# Antibody Fv design against a Moraxella WG repeat-containing protein

The surface that this antibody Fv covers on its target, a WG repeat-containing protein from Moraxella, is made of strands and loops rich in tryptophan and tyrosine, with charged side chains among the rings. All structures and binding effects described here are computed, and none comes from experiment.

Target sequence: MNHLPQGLRKLLLIALISAACFAQPTWANIWECHKPQVAGYTRVSCLSEGLAWVQKDGKWGYINKTGKVVIPLQYDDAYSFYEGLAVVKKDGKYGFINKTGKIIVPLQYDDVGAFYEGLAWVYKDGEEFYINKQGQRVD

Starting Fv: VH: QVQLQQSGAELARPGASVKLSCKASGYPFVLYNISWVKQRTGQGLEWIGENIFLKEDAYHNEKFRGKATLTADKSSSTAYVQLSSLTSEDSAVYFCARGLGIGSFAYWGQGTLVTVSA VL: DVLMTQTPLSLPVSLGDQASISCRSSQSLVRSSGITLLEWYLQKPGQSPKLLIYKVSSRASGVPDRFSGSGSGTDFTLKISRVEAEDLGVYYCFQNRHYPYTFGGGTKLEIK

A model of the two together, with the target as the first chain:
């Protein structure tokens, strides 16, 4: 961490775990967007890079702009796509998938940030470091 | 260079509403949360809540339910807090801060003074 | 809500003194990953708060090494080895382990 360029340190982790579990009853969506028009989900996100996450029965997946399932409901949490990858969680561990649902970074991390300029911050076993889009440590 | 530029001071009457803004620059807006923090004159800091842009959601301190509404505009990289049904208890400086789970508030706005007077 | 109790409320010092500020949380601030989410901020009059310490003991960028943080679980300490004039102000501990996030009540570091 101390040897990284300042730009790489800008990708410090958003605390995904602490925020993901709660929908507050007094809150509306934070911005307007065109969402896929679909039925049968508890929540549907905005499209991000052509996909929207969907939630039903405590599981997350992704649909495309026409509402077709691209990534089936299977994750315990999911985030919007950015730079071709999305953060997903299963069994308390985070990893990254691509837009076809292929696991690019295995679900082994206790916490992660989104990729920005080809790097993501990750946290595992008390240690934080950066990885590239191949999942290789780069510090 | 990361900057959070807040809107100017507000003078309001009891019962009115005000909407404070926090314009972010120098980083990819949606990748970082924006928190709001209240400080009454001579008092401590209170966390109001945060926008969680990658979840398209906001979480707030229950203490501010019905008082504060957190929104944002992606196209202008701006976060907002709207304060409703103002009373003298809402007179304070309101800060925005870029929130991260670890090393949370490394970047702060300059604060917006809200004064509610009869 | 997690109660953050700071002591002392006011800490008068002479320049060059060592200062020690205590913060106690009503719940553990340790995540299942082992990270402890306790931070320290300094606010000078008329300014925004400034991050000093995160994860109990990690200094933020640009923070002098005379600032050190320590502690575990629910009991935390900020130490300043040699107080300088620029260190005067109000110190807050902060937890972001549990919603809602909460600050301590503050400790004013001031000249005797």
């Amino acid at each position: 961490m101390n040897h990284l360029p300042q730009g790489l340190r800008k990708l410090l982790l958003i605390a995904l775990i602490s925020a993901a579990c709660f929908a507050q009853p007094t809150w509306a969506n934070i911005w307007e967007c065109h969402k896929p028009q679909v039925a049968g989900y508890t929540r549907v996100s905005c499209l991000s890079e052509g996909l929207a996450w969907v939630q039903k029965d405590g599981k997350w997946g992704y649909i495309n702009k026409t509402g077709k399932v691209v990534i089936p409901l299977q994750y315990d949490d999911a985030y919007s796509f950015y730079e071709g990858l999305a953060v997903v969680k299963k069994d308390g561990k985070y990893g990254f998938i691509n837009k076809t649902g292929k696991i690019i970074v295995p679900l082994q991390y206790d916490d992660v940030g989104a990729f920005y300029e080809g790097l993501a911050w990750v946290y595992k076993d008390g240690e934080e470091f950066y990885i590239n889009k191949q999942g290789q440590r780069v510090d | 260079q990361v900057q959070l530029q807040q809107s100017g001071a507000e003078l309001a009457r009891p019962g009115a509403s005000v909407k404070l803004s926090c314009k972010a620059s120098g980083y990819p807006f949606v990748l970082y949360n924006i928190s709001w923090v209240k400080q009454r004159t001579g008092q401590g800091l209170e966390w109001i809540g945060e926008n969680i842009f990658l979840k398209e959601d906001a979480y707030h301190n229950e203490k501010f339910r019905g008082k504060a509404t957190l929104t944002a505009d992606k196209s202008s990289s701006t976060a907002y807090v709207q304060l409703s049904s103002l009373t003298s208890e809402d007179s304070a400086v309101y800060f925005c801060a870029r929130g991260l789970g670890i090393g949370s508030f490394a970047y702060w706005g300059q604060g917006t003074l809200v004064t509610v007077s009869a | 809500d997690v109660l953050m109790t700071q002591t002392p409320l006011s800490l008068p010092v002479s320049l060059g003194d060592q200062a020690s500020i205590s913060c106690r949380s009503s719940q553990s601030l340790v995540r299942s990953s082992g990270i402890t989410l306790l931070e320290w901020y300094l606010q000078k009059p008329g300014q925004s708060p400034k991050l000093l310490i995160y994860k109990v003991s990690s200094r933020a960028s640009g923070v002098p090494d005379r600032f050190s943080g320590s502690g575990s679980g629910t009991d935390f300490t900020l130490k300043i080895s040699r107080v300088e004039a620029e260190d005067l102000g109000v110190y807050y501990c902060f937890q972001n382990r549990h919603y809602p996030y909460t600050f301590g009540g503050g400790t004013k570091l001031e000249i005797k």

Numbering runs sequentially along each chain rather than following an antibody scheme. At the start, VH CDR-H1 lies against target Tyr82 and Tyr116, CDR-H2 against target Ile30, Trp31 and Tyr79, and CDR-H3 against target Trp121 and Tyr123. VH Lys55, VH Asp57 and VL Arg31 form salt bridges with target Asp77, Arg43 and Asp111, respectively. Each candidate is built on the running best, initially this Fv.

## VH Leu31→Phe and Leu100→Trp

With VH Leu31→Phe and Leu100→Trp, predicted affinity decreases. VH Phe31 keeps the leucine's contacts with target Tyr82 and Tyr116 and adds Ala114, while VH position 100 has no steady contact before or after. However, the pose shifts and VH Leu54 loses its backbone hydrogen bond to target Ser80. Extra bulk at either site may be responsible, and neither mutation is kept.

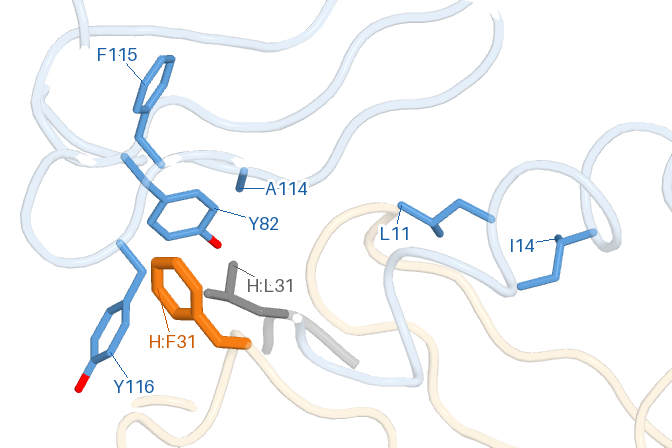
VH Leu31→Phe near target Tyr82, Ala114 and Tyr116, with the old side chain gray, the new one orange and target residues blue. These views use one predicted model apiece and draw its polar contacts as dashes; the description keeps to bonds found in a majority of the models.

## VH Ala58→Phe

The candidate carrying VH Ala58→Phe is inferior by the score and is dropped. The CDR-H2 alanine grazes target Trp27 and Ile30, whereas phenylalanine finds no stable partner. The Fv shifts and the backbone hydrogen bond between VH Ala72 and target Ile30 disappears, suggesting that the ring fits poorly.

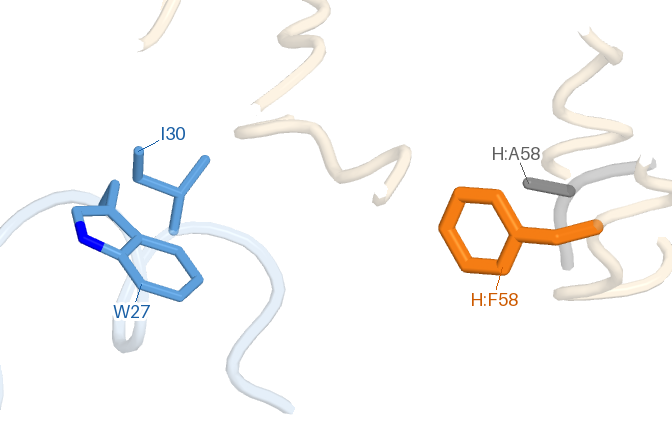
VH Ala58→Phe with target Trp27 and Ile30.

## VL Ser33→Asn

VL Ser33→Asn is expected to give a weaker binder. This CDR-L1 residue moves from target Asp110 to Tyr123, and the shifted pose again lacks the bond between VH Ala72 and target Ile30. That distant loss may outweigh the new contact, and the starting Fv remains the running best.

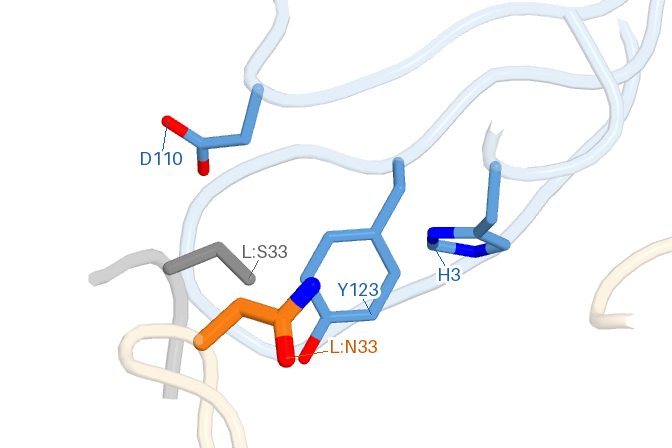
VL Ser33→Asn with target Asp110 and Tyr123.

## VH Lys55→Tyr with VL Ser61→Tyr

Pairing VH Lys55→Tyr with VL Ser61→Tyr decreases predicted affinity sharply, and both are discarded. No reliable pose emerges, so only the old contacts offer clues. VH Lys55 pairs with target Asp77, hydrogen-bonds to the Ala78 backbone and rests on Tyr79, while VL Ser61 has no steady contact. Losing the lysine's charge is a plausible cause, though it is not tested alone.

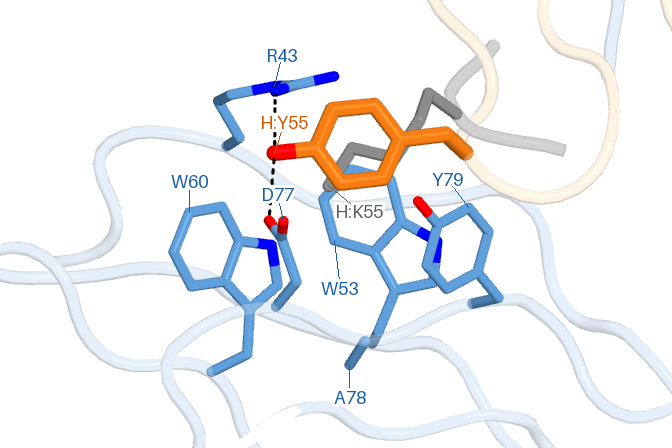
VH Lys55→Tyr with target Asp77, Ala78 and Tyr79.

## VH Tyr59→Ser with VL Ser33→Lys

VH Tyr59→Ser with VL Ser33→Lys leaves predicted affinity essentially unchanged. VH position 59 gives up a faint contact with target Trp27, and VL position 33 leaves target Asp110 to brush Gly126. In the shifted pose, VH Glu56 gains a backbone hydrogen bond to target Arg43, while VH Phe53 comes off target Ile30. These changes may cancel, and the running best stands.

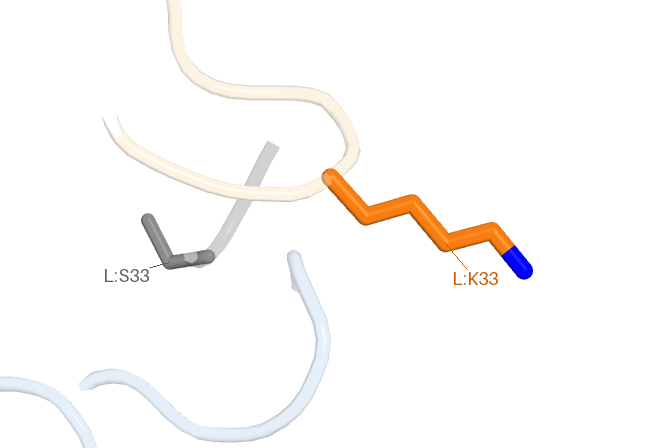
VL Ser33→Lys, with the old binder laid onto the new pose and no target residue close enough to draw.

## VH Val30→Ala, Phe53→Tyr and Leu54→Phe with VL Tyr54→Arg

Combining VH Val30→Ala, Phe53→Tyr and Leu54→Phe with VL Tyr54→Arg is far inferior by the score, and none is retained. The complex cannot be placed with confidence. The original VH residues provide nonpolar packing: Val30 on target Tyr82, Phe53 on target Ile30 and Trp31, and Leu54 on target Tyr79. VL Tyr54 makes no lasting contact. Reshaping so much packing at once may explain the result, but no single mutation can be blamed.

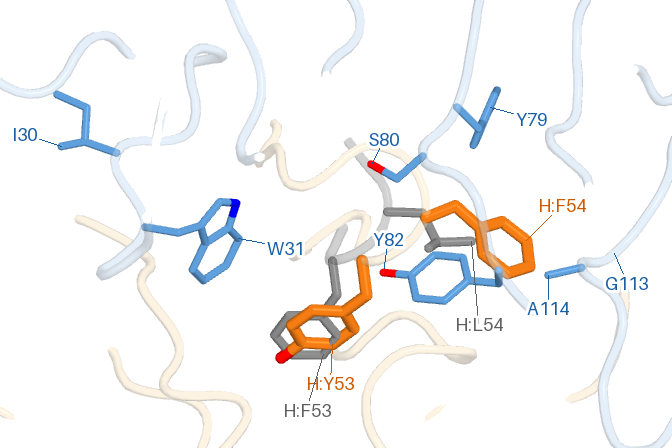
VH Leu54→Phe and Phe53→Tyr with target Ile30, Trp31, Tyr79, Ser80 and Tyr82.

## VH Gly26→Trp

VH Gly26→Trp is about level with the running best by the score. Neither residue at this CDR-H1 position engages the target steadily, which probably explains why so large a change is tolerated. Although VH Arg65 gains a contact with target Ala23, the mutation is not carried forward.

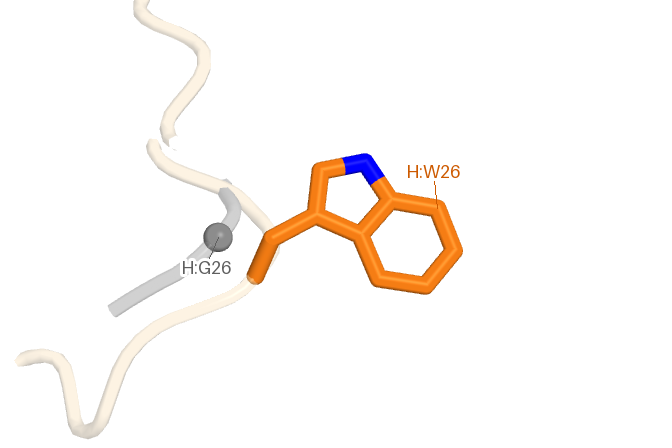
VH Gly26→Trp, with no target residue near enough to draw.

## VH Ile52→Ser, Lys55→Tyr and Asp57→Met with VL Lys55→Asn

The candidate with VH Ile52→Ser, Lys55→Tyr and Asp57→Met plus VL Lys55→Asn is expected to be a much weaker binder and is set aside. Its pose is too uncertain to interpret. Beforehand, VH Ile52 and VL Lys55 only skim target Ile30 and Glu128, respectively. Removing the charges that pair with target Asp77 and Arg43 therefore seems the likelier cause.

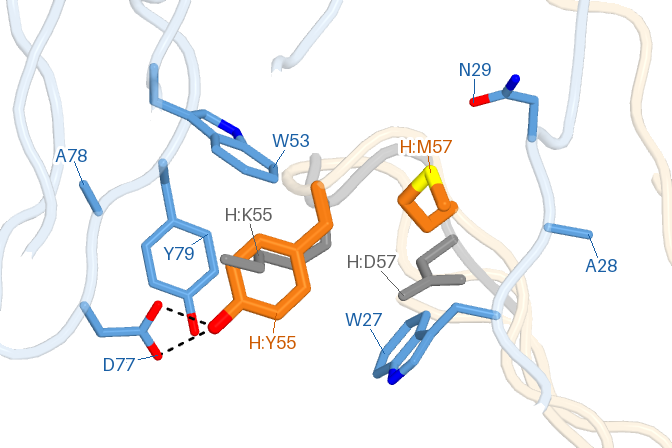
VH Lys55→Tyr and Asp57→Met with target Trp27, Trp53, Asp77 and Tyr79.

## VH Glu56→Gly

With VH Glu56→Gly, predicted affinity increases, making this the running best. The CDR-H2 glutamate lies against target Trp31 and Cys46 and hydrogen-bonds to the Cys46 backbone. Glycine trades these contacts for a main-chain hydrogen bond with target Ile30. VH Leu54 also gains packing on target Tyr82, and VH His60 on target Thr26. Glycine's small size and flexibility probably let the loop settle closer.

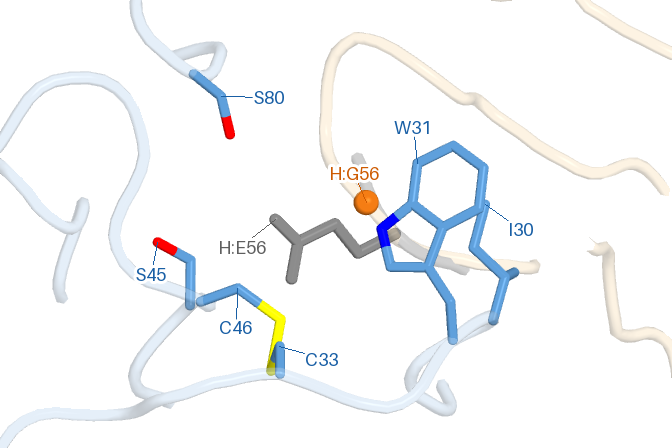
VH Glu56→Gly with target Ile30, Trp31 and Cys46.

## VH Pro28→Val, Gly101→His and Ile102→Met with VL Ser33→Tyr

Together, VH Pro28→Val, Gly101→His and Ile102→Met and VL Ser33→Tyr are superior by the score, and all join the running best. In CDR-H3, VH Gly101 hardly reaches target Asp111, whereas histidine packs against target Trp121 and Glu128 and hydrogen-bonds to the latter. A polar ring seems well suited to that aromatic and acidic patch, although its contribution is not isolated.

VH Val28 stays on target Tyr116, and VH Met102 keeps target Trp121 and Tyr123 but loses the isoleucine's contact with Asp111. VL Tyr33 leaves target Asp110 and just grazes Asp125. Elsewhere, VL Lys55 gains a hydrogen bond to target Tyr123, VL Arg31 packs against target Asp111, and VH Leu54 against target Tyr79.

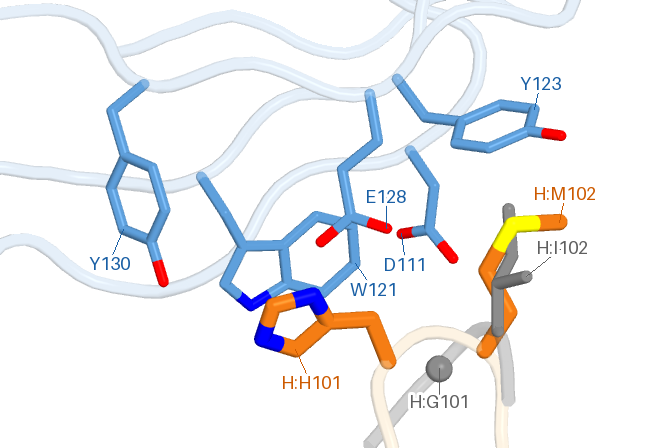
VH Ile102→Met and Gly101→His with target Asp111, Trp121, Tyr123 and Glu128.

## VH Leu31→Lys and His101→Ala

VH Leu31→Lys and His101→Ala bring a large decrease in predicted affinity and are not adopted. Lysine holds on to target Tyr116 but loses Tyr82, while alanine loses target Glu128 and scarcely reaches Trp121. Placing a charge in a nonpolar contact and removing the histidine ring could both contribute.

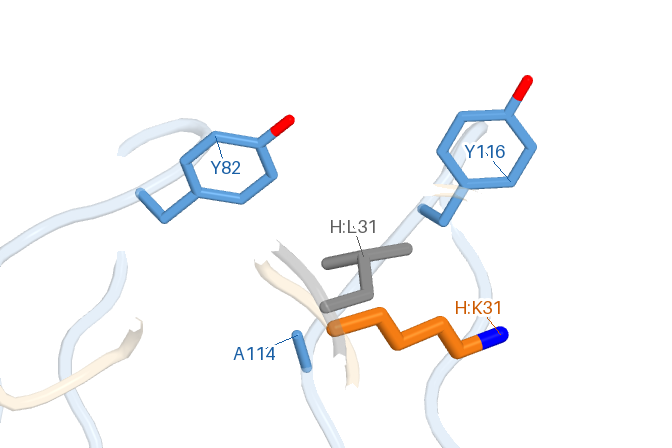
VH Leu31→Lys with target Tyr82, Ala114 and Tyr116.

## VH Gly56→His

VH Gly56→His is far inferior by the score, so glycine stays. Histidine contacts target Trp31 and Cys46 and hydrogen-bonds to Ser80, but the main-chain bond to target Ile30 is gone. The pose shifts, taking VH Val30 and Leu31 off target Tyr82, breaking the bond from VH Lys55 to target Ala78, and bringing VL Arg31 near the like-charged target Lys89. Despite some new packing elsewhere, the side chain appears to wedge the Fv out of position.

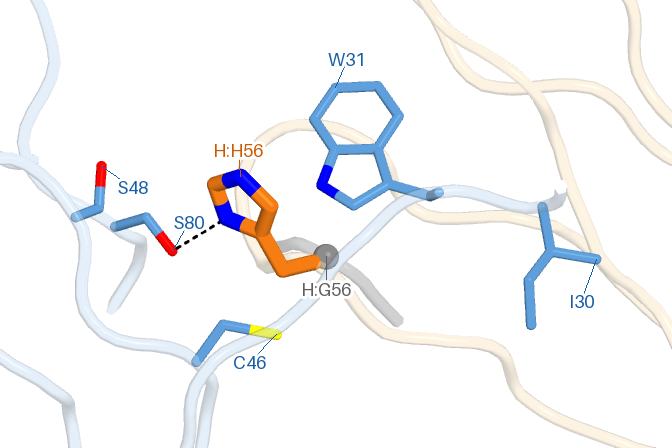
VH Gly56→His with target Ile30, Trp31, Cys46 and Ser80.

## VH Val28→Thr and His101→Asp with VL Tyr33→Ser and His98→Tyr

From VH Val28→Thr and His101→Asp with VL Tyr33→Ser and His98→Tyr, a much weaker binder is expected, and the running best is unchanged. VH Thr28 retains little contact with target Tyr116. VH Asp101 still meets target Trp121 but loses Glu128, plausibly through charge repulsion. VL Ser33 returns to target Asp110, VL Arg31 loses its packing on target Asp111, and VL position 98 remains unengaged. The individual effects cannot be separated.

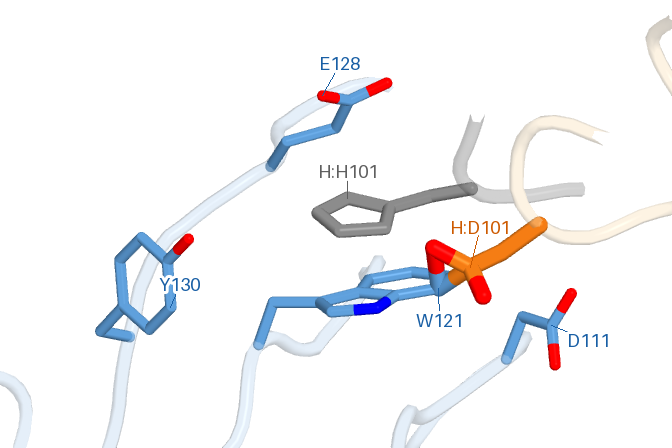
VH His101→Asp with target Asp111, Trp121, Glu128 and Tyr130.

## VH Ile34→Leu with VL Ile35→Leu

VH Ile34→Leu with VL Ile35→Leu is expected to give a stronger binder and becomes the running best. VH position 34 has no steady target contact either way, and VL Leu35 keeps target Tyr123 while losing Asp110. VH Thr71 gains packing on target Ile30, but VH Leu54 leaves target Tyr79, and hydrogen bonds from VH Gly66 to target Gln24 and VL Lys55 to target Tyr123 disappear. These contacts do not explain the gain.

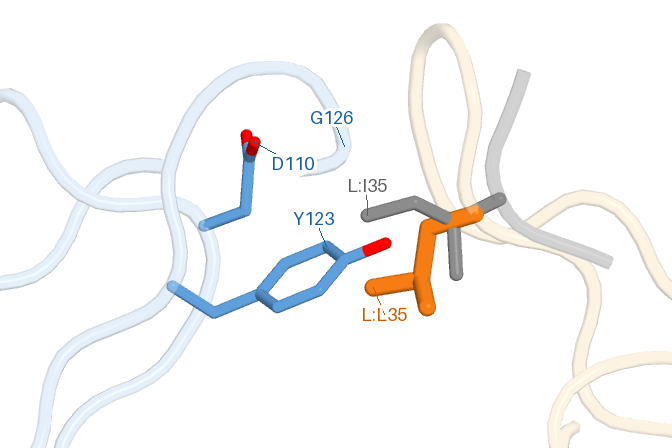
VL Ile35→Leu with target Asp110, Tyr123 and Gly126.

## VH Gly56→Asp and Leu100→Glu

After VH Gly56→Asp and Leu100→Glu, predicted affinity decreases, and neither is kept. Aspartate touches target Cys46 and hydrogen-bonds to Ser80 in place of the main-chain bond to Ile30. VH position 100 still has no steady partner. As the pose shifts, VH Asn51 loses target Ile30, and VH Ile52 loses target Trp27 and Tyr79. This fits a preference for glycine at VH position 56, though the glutamate may contribute.

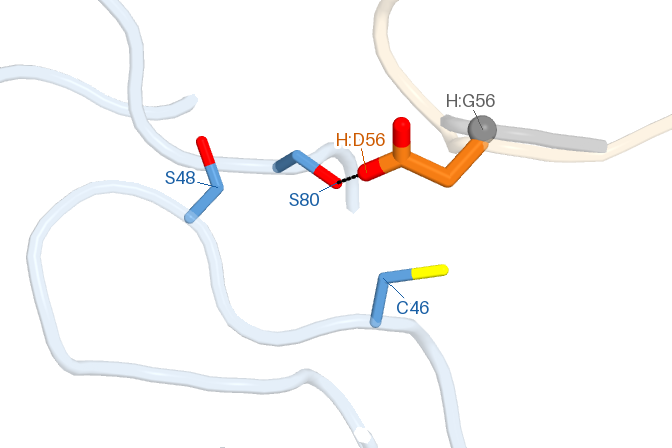
VH Gly56→Asp with target Cys46, Ser48 and Ser80, with the old binder laid onto the new pose.

## The accumulated mutations and what the predictions favor

The overall best carries VH Pro28→Val, Ile34→Leu, Glu56→Gly, Gly101→His and Ile102→Met, with VL Ser33→Tyr and Ile35→Leu. It is far superior to the starting Fv by the score, and its interface is predicted with confidence.

Final Fv: VH: QVQLQQSGAELARPGASVKLSCKASGYVFVLYNLSWVKQRTGQGLEWIGENIFLKGDAYHNEKFRGKATLTADKSSSTAYVQLSSLTSEDSAVYFCARGLHMGSFAYWGQGTLVTVSA VL: DVLMTQTPLSLPVSLGDQASISCRSSQSLVRSYGLTLLEWYLQKPGQSPKLLIYKVSSRASGVPDRFSGSGSGTDFTLKISRVEAEDLGVYYCFQNRHYPYTFGGGTKLEIK

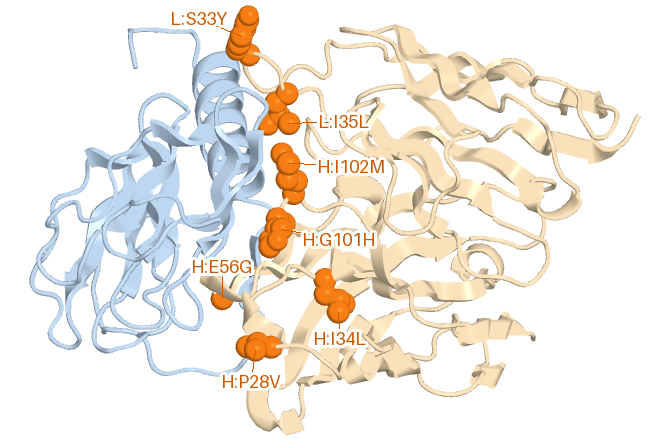
The whole final complex, with the target pale blue, the binder pale orange and side chains that differ from the start as orange spheres.

The predictions favor a CDR-H2 whose backbone lies close to the target. VH Gly56, Ala58, and the framework residues His60 and Ala72 make main-chain hydrogen bonds along target Thr26 to Ile30. Small residues suit this stretch: glycine is preferred to glutamate or histidine at VH 56, and alanine to phenylalanine at VH 58.

The other main preferences rest on combined mutations or contacts alone, so they are less certain. The favored design keeps positive VH Lys55 and VL Arg31 opposite target Asp77 and Asp111, and negative VH Asp57 opposite target Arg43. It places nonpolar side chains at VH 28, 30, 31 and 54 around target Tyr82 and Tyr116, at VH 53 on target Ile30 and Trp31, and at VH 102 and VL 35 on target Tyr123. Histidine at VH 101 supplies a ring against target Trp121.

The predictions argue against removing the CDR-H2 salt bridges, putting lysine at VH 31, or replacing VH His101 with alanine or aspartate. They also disfavor larger side chains that gain local contacts at the expense of backbone hydrogen bonds and the overall pose.